The target was a peptidoglycan-binding protein from Cytophagales.

Target sequence: MDLESKYKPVLDLARDHVQDLKVEEERDVLKITGKATEENKQRLWDEYKKIDPNMRDGDIIINIESSNYDEVYEVQPGDSLSKIGEKYGVSWKTIYELNKETIDNPDVIFPGQKIQIPKKD

Starting minibinder sequence: SFKKEFKIVKESGEELKKAKEKAEKGIKLSEADKKILRRFINQFQEIWQKYFGDNEEFSDFVAGLRQSAKSSNEIELFDLFDDLMFLLDKLQ

Co-folded model of the target and the binder:
Amino acid sequence: MDLESKYKPVLDLARDHVQDLKVEEERDVLKITGKATEENKQRLWDEYKKIDPNMRDGDIIINIESSNYDEVYEVQPGDSLSKIGEKYGVSWKTIYELNKETIDNPDVIFPGQKIQIPKKD
Amino acid sequence: SFKKEFKIVKESGEELKKAKEKAEKGIKLSEADKKILRRFINQFQEIWQKYFGDNEEFSDFVAGLRQSAKSSNEIELFDLFDDLMFLLDKLQ
């Protein structure tokens, strides 16, 4: 199976959601570059991990830069999602939903952890 | 979970350390070594993006990683390797 067929779900997402998308194949390695939001970058990683869960095949490089989120907040000692939400004028639930892949328990966040603050409409 | 994903990336970094030592001795990297390198590049980017985003304090290291992956210049990654492993250790 060629690399484009193997990674079709990743490439389909990239074509729809990655700005300045460039797809190259070099010496049996597929290379994907461009820019995307944090949400769409995570979707790309998730699709890749469905195909190669531990990234062991070594036949693709995903190199997508962040394109735009309003703000990233670094967690301080004593923070909670509700306190952060109050600070930025958004509900903690909206923050949790945006960061659901990195926060297992909304009551447990770590100092130094970076939390993406939702873009306003 | 973060702890499980973090362990996987650290294990790949330890495997890559062996390839770095080979390169420092002038030993040519095998195709297996290059696969470990590409695996680490993807794993590091994914965990960094997932938990830390584009933190400006450490943005130079991530930019160097992306440039090394873009140019297919694996030797440039080894120049950053100790800094990248230091960043992983700070996540514990």

All the structures and binding effects described here were predicted by computer, and none was measured.

The first variant made two swaps in the binder, E56M and R66M. Glu56, in a loop, had no steady target contact, while Arg66 in helix 3 lay against the target's Asn63 and Glu65, near its positively charged Lys41. Here's the takeaway for this pair: predicted binding deteriorated sharply. No reliable pose emerged to show which methionine was responsible. The starting design remained the parent sequence, the best so far and the base for further swaps.

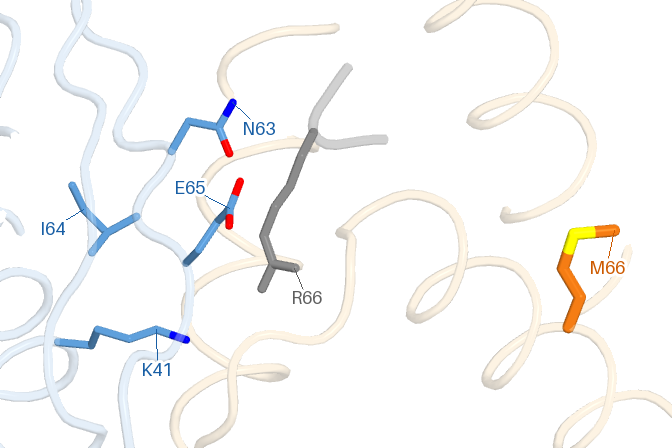
R66M laid onto the earlier pose, with the old side chain gray, the new one orange, and target Lys41, Asn63, Ile64 and Glu65 blue. Only one of the repeated predictions is pictured each time, with dashes for its possible hydrogen bonds; the description keeps to bonds found in a majority of the models.

The next variant paired R66Q with K34E, at a helix 2 position without a steady target partner. Once these were introduced, the design became a tighter binder in the prediction. Gln66 kept the backbone hydrogen bond to target Asn63 and added a bond to the backbone of Ile64, while Glu34 made no lasting contact. Glutamine probably offered a good polar fit without repelling target Lys41, though neither swap was tested alone. Both were carried into the parent sequence.

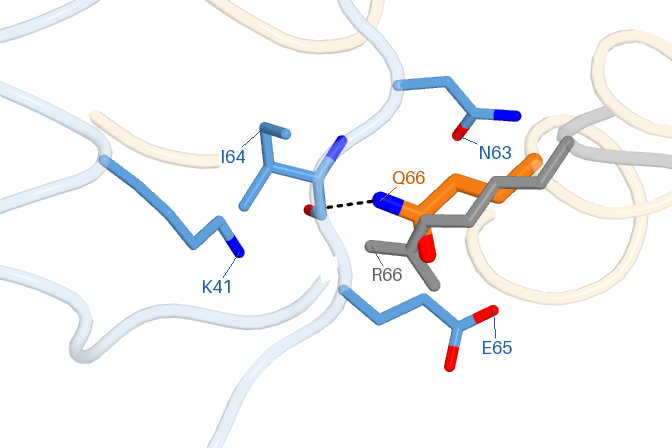
R66Q beside target Lys41, Asn63, Ile64 and Glu65.

R38S and E46M both changed helix 2. Arg38 had rested on target Val29 and Ile61 and hydrogen-bonded to the Gly58 backbone; Glu46 had touched target Trp45 and Met55 and formed a salt bridge with Lys49. With these swaps, what we saw was much looser predicted binding. The binder could not be placed with confidence, plausibly because it had lost polar anchors at separate points along the helix.

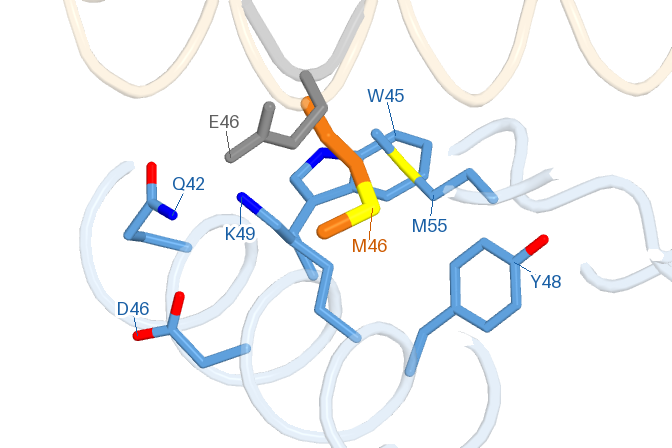
E46M overlaid on the earlier pose, near target Trp45, Lys49 and Met55.

F44V and F81L shrank phenylalanines in helices 2 and 4, neither in steady contact with the target. The takeaway was that modelled binding deteriorated badly. The new side chains also stayed off the target, but binder Ile41 and Asn42 lost their packing against target Ile61. The aromatic rings may have supported the fold that positioned helix 2.

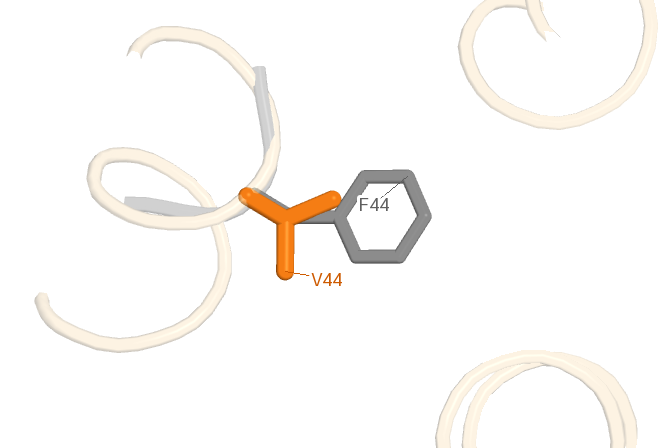
F44V, with no target residue close enough to draw.

I41F enlarged a helix 2 residue that leaned on target Ile61, and Q66S shortened the glutamine that engaged target Asn63 and Ile64. Once both were in, the variant was predicted to be a far weaker binder. Phe41 reached both Ile61 and Asn63, but Ser66 held nothing steadily. Serine was probably too short to reach the target strand, although the bulky ring may also have contributed.

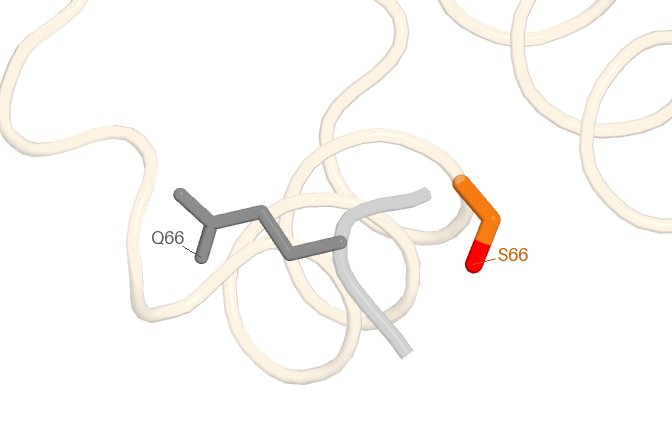
Q66S, with the old binder laid onto the new pose and no target residue near enough to draw.

R38I and Q49T came next. Arg38 spanned target Val29, Gly58 and Ile61, while Gln49, further along helix 2, touched target Lys41 and hydrogen-bonded to Trp45 and the Glu38 backbone. Introducing them gave much looser computed binding. Ile38 covered the same patch without the hydrogen bond, Thr49 only grazed target Gln42, and binder Ile41 slipped off Ile61. Both sites seemed to need the reach and polar tip of a longer side chain.

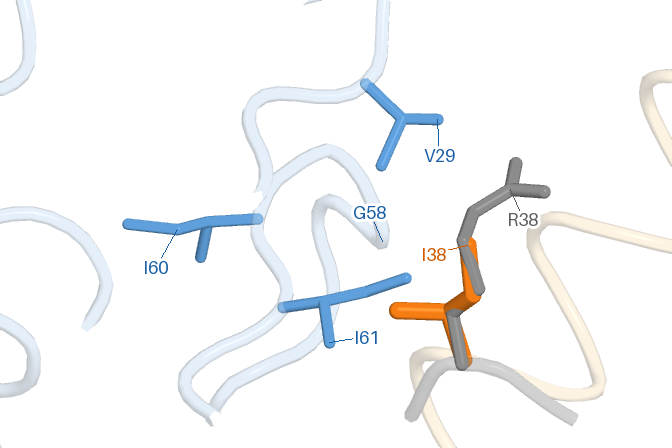
R38I against target Val29, Gly58, Ile60 and Ile61.

Another variant combined N42Y and A69H. Asn42 in helix 2 nestled against target Trp45, Tyr48 and Ile61 and hydrogen-bonded to the backbones of Ile60 and Ile62; Ala69 in helix 3 just brushed target Lys31 and Asn63. Here, predicted binding deteriorated steeply, and no dependable pose was found. Asparagine's compact amide can both donate and accept hydrogen bonds along a strand edge, a fit tyrosine probably could not copy.

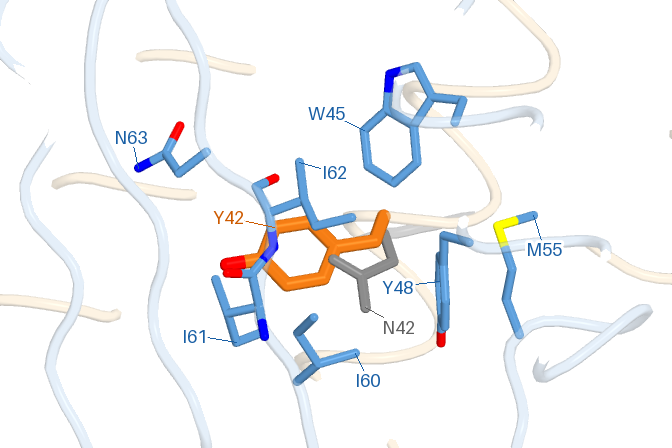
N42Y on the earlier pose, among target Trp45, Tyr48, Ile60, Ile61 and Ile62.

Q66K and K70Y altered helix 3, where Gln66 held target Asn63 and Ile64 and Lys70 skimmed target Lys31, Asn63 and Glu65. With these in place, the design became a much weaker binder in the model. Tyr70 found target Thr33, but Lys66 lost the Ile64 bond and put positive charge back beside target Lys41. That was consistent with the earlier preference for glutamine over arginine, though the tyrosine could have shared the blame.

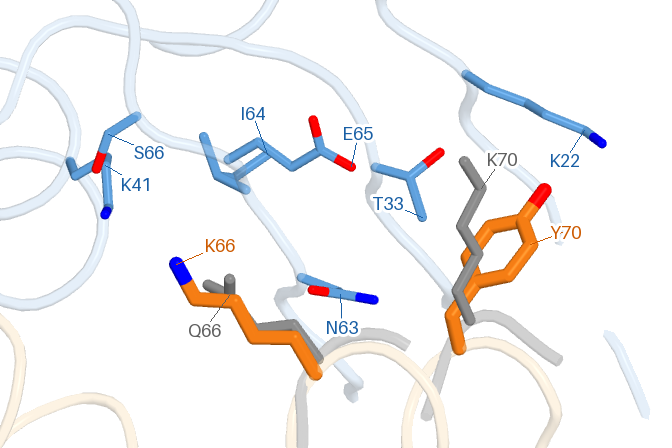
Q66K and K70Y near target Thr33, Lys41, Asn63, Ile64 and Glu65.

K35R replaced a helix 2 lysine lying against target Asp57 and Gly58, while Q66H replaced the glutamine bonded to target Asn63 and Ile64. What we saw in the prediction was far looser binding. The pose was too uncertain to read contacts from. Histidine may have lacked glutamine's flexible reach, or arginine's broad tip may have suited the target loop poorly.

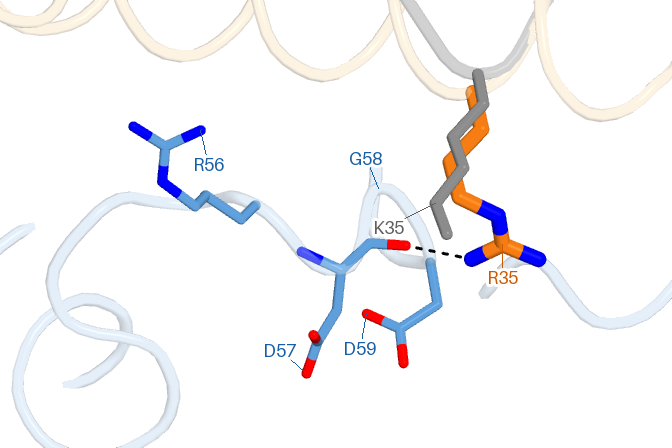
K35R beside target Arg56, Asp57, Gly58 and Asp59.

R38Q and I41Y changed helix neighbours that both touched target Ile61, with Arg38 also reaching Val29 and Gly58. The takeaway for this pair was a severe drop in predicted binding. No convincing arrangement of the complex appeared. A shorter side chain next to a much bulkier one may have spoiled the fit over this hydrophobic patch.

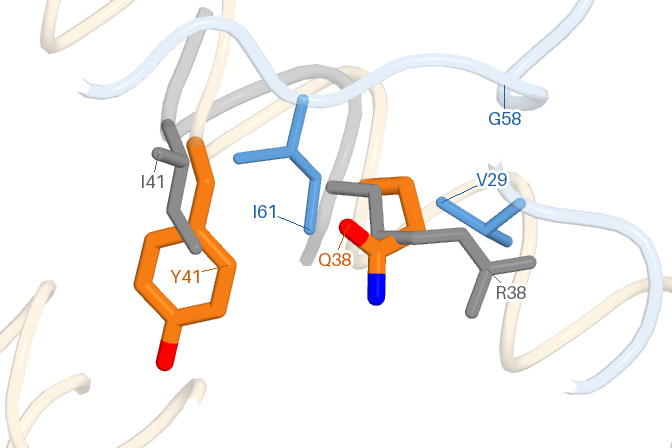
R38Q and I41Y facing target Val29, Gly58 and Ile61.

K35R returned alongside Q43N. Both original helix 2 residues faced one target loop, Lys35 touching its Asp57 and Gly58, and Gln43 hydrogen-bonding to the backbones of its Asn54 and Met55. Once swapped, the binder was expected to be far weaker, and it had no well-defined pose. Asparagine keeps the amide but is one carbon shorter, so it may have fallen short of the loop. Arg35, present in another poor variant, was also a suspect.

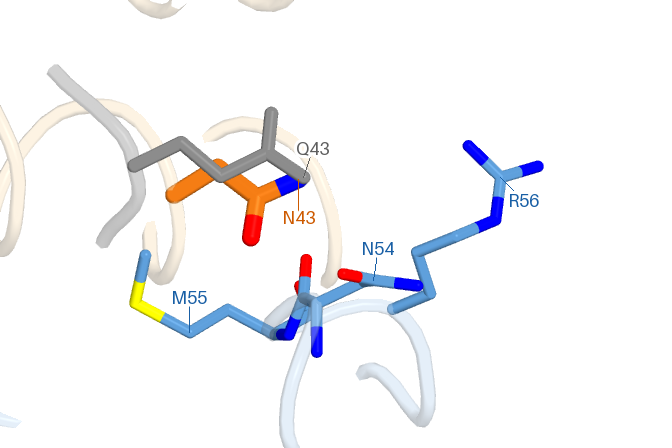
Q43N superimposed on the earlier pose, by target Asn54, Met55 and Arg56.

E5D in helix 1 and E46K in helix 2 changed the glutamates that formed salt bridges with target Lys49. Introducing them produced much looser modelled binding. There was no trustworthy pose to inspect, but the charge reversal was the likelier cause, since it would have pointed a binder lysine at a target lysine.

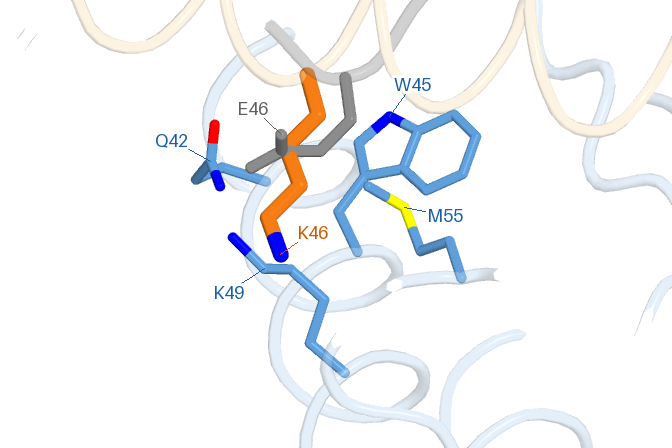
E46K set on the earlier pose, near target Gln42, Trp45, Lys49 and Met55.

K4S and S12Q sat in helix 1, where Lys4 lightly touched target Asn54 and Ser12 grazed target Arg56. The takeaway: computed binding deteriorated greatly. Ser4 made no steady contact and Gln12 still only grazed Arg56, while binder Glu5, Ile8 and Lys35 lost contacts with target Lys49, Asn54 and Asp57, respectively. These peripheral changes did not readily explain so large a drop.

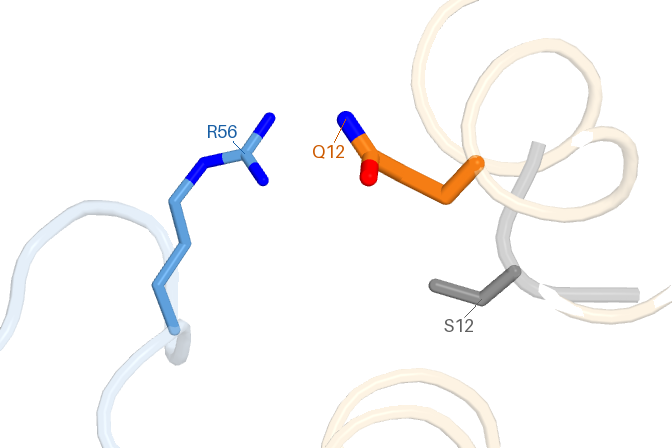
S12Q next to target Arg56.

K50R changed a helix 2 lysine close to the like-charged target Lys49, and S71E changed a helix 3 serine with no regular target partner. Once they were introduced, the design became a far weaker predicted binder. Its placement was unresolved, leaving the cause unclear, though arginine would have done nothing to relieve the repulsion.

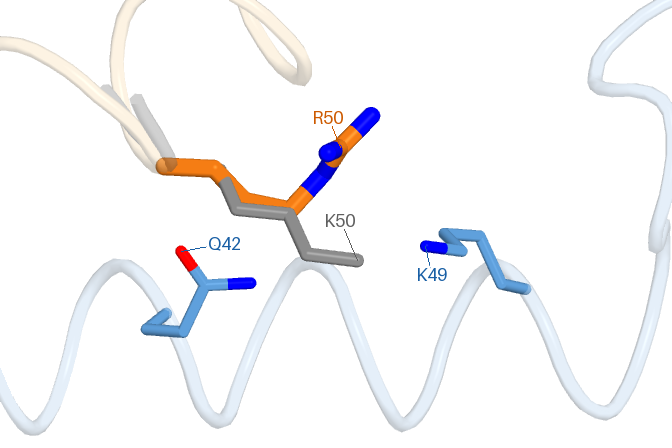
K50R near target Gln42 and Lys49.

R39Y and N42Y put tyrosines into helix 2. Arg39 had hydrogen-bonded to the backbone of target Arg56 despite their shared charge, and Asn42 to the backbones of target Ile60 and Ile62. What followed was much looser predicted binding, with no credible pose. The rigid rings probably could not reproduce those bonds in the space available.

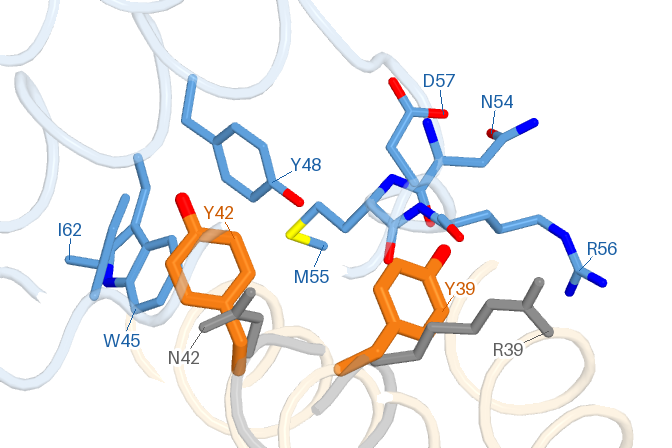
N42Y and R39Y laid over the earlier pose, with target Trp45, Tyr48, Met55, Arg56 and Ile62.

N42A trimmed away that same strand-binding amide, while K50M removed the binder's positive charge near target Lys49. The takeaway here was that predicted binding fell sharply. The model did not settle on a pose. Since variants with both larger and smaller residues at position 42 fared badly, asparagine's hydrogen bonds likely mattered as well as its size, although each had a companion swap.

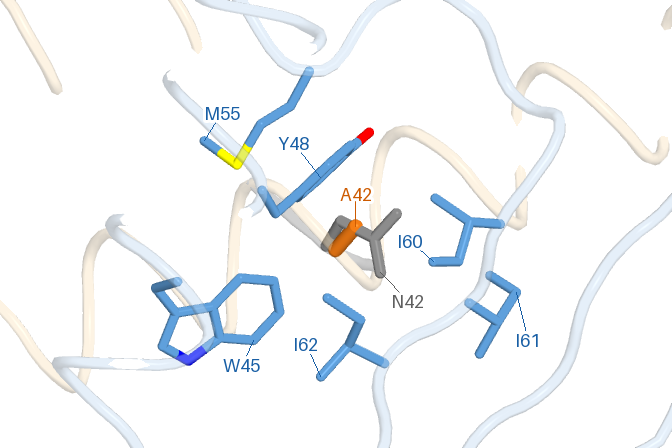
N42A on the earlier pose, facing target Trp45, Tyr48, Ile60, Ile61 and Ile62.

E5S replaced the helix 1 glutamate paired with target Lys49, and E31K reversed a helix 2 charge that had no steady target contact. With both introduced, the design became a tighter binder in the model. Ser5 only brushed Lys49 and Lys31 had no firm partner, but binder Gln49 gained hydrogen bonds to target Glu38 and Lys41 and traded its Trp45 bond for packing. The benefit may therefore have been indirect, and the Glu5 salt bridge appeared dispensable. Both swaps joined the parent sequence.

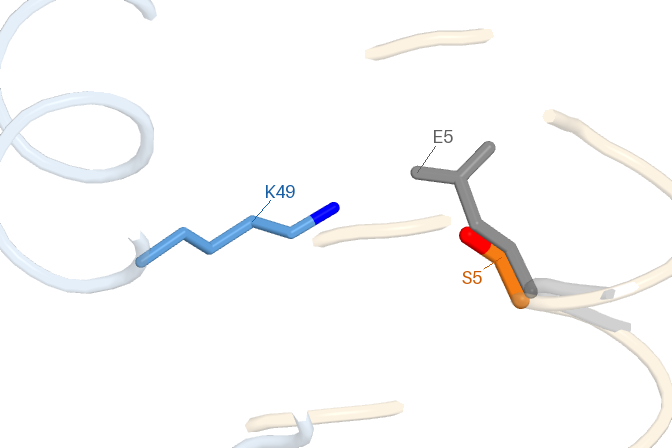
E5S beside target Lys49.

R38I and Q49T were then tried on this new parent sequence. Arg38 still held target Val29, Gly58 and Ile61, and Gln49 now engaged target Glu38, Lys41, Gln42 and Trp45. What we saw was, again, far looser predicted binding. Ile38 packed without a hydrogen bond, Thr49 made no stable contact, and the pose shifted, with binder Ile41 and Asn42 leaving target Ile61. A new salt bridge from binder Lys31 to target Asp28 apparently could not compensate.

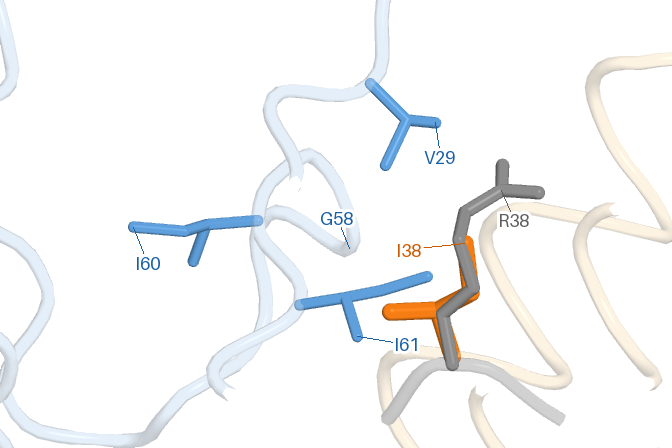
R38I among target Val29, Gly58, Ile60 and Ile61.

R38I was also paired with A69I, replacing the arginine bonded to target Gly58 and an alanine that skimmed target Ile61 and Asn63. The takeaway was a large loss of predicted binding. Ile38 stayed on its patch and Ile69 found no steady partner, while binder Ile41 and Asn42 came off Ile61 and Asn42 lost its bond to target Ile62. Gln49 was intact this time, which strengthened the suspicion that Arg38 helped seat helix 2.

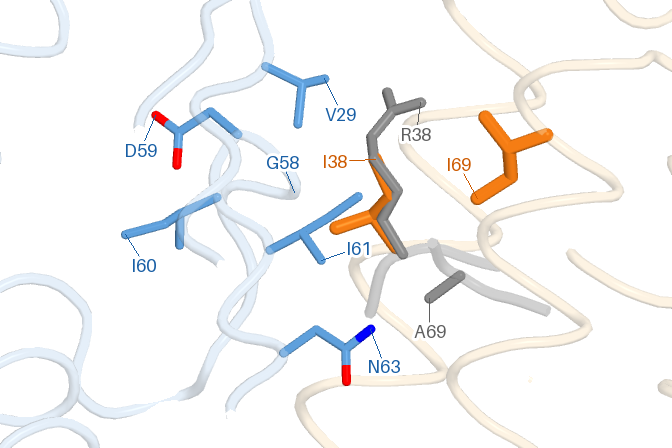
R38I and A69I near target Val29, Gly58, Ile61 and Asn63.

The best design overall carried E5S, E31K, K34E and R66Q. It was predicted to bind far better than the start, through a confidently modelled interface in which binder Glu34 now formed a salt bridge with target Arg27.

Final sequence: SFKKSFKIVKESGEELKKAKEKAEKGIKLSKADEKILRRFINQFQEIWQKYFGDNEEFSDFVAGLQQSAKSSNEIELFDLFDDLMFLLDKLQ

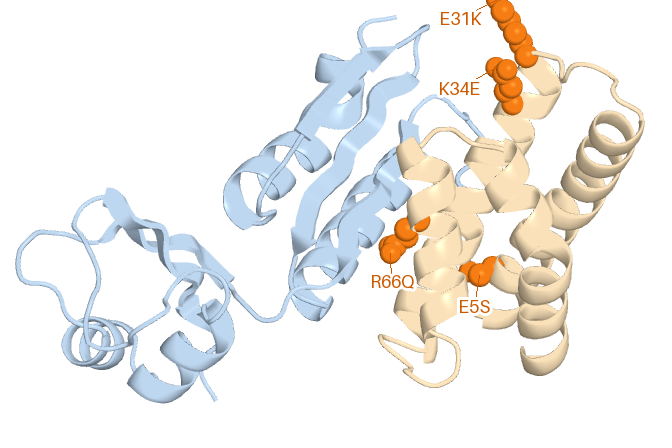
The final complex, with the target pale blue, the binder pale orange and side chains that differ from the start as orange spheres.

For this target, the predictions favored a binder whose helix 2 hydrogen-bonded to exposed backbone while covering nearby hydrophobic side chains. That meant a compact asparagine at binder position 42 for target Ile60 and Ile62, long arginines at 38 and 39 for target Gly58 and Arg56, and glutamine at 43 for target Asn54 and Met55. Around them, binder Ile41 covered target Ile61, Glu46 paired with target Lys49, and Gln49 reached target Glu38 and Lys41. On helix 3, neutral glutamine at 66 best suited the target's Asn63 and Ile64.

Because swaps came in pairs, these individual preferences remained inferences. Taken together, the predictions favored keeping the binder's Lys35, Phe44 and Phe81, and avoiding positive charge opposite target Lys41 or Lys49, aromatic rings at binder positions 39, 41 and 42, and shorter or purely hydrophobic replacements for the side chains that reached the target's backbone.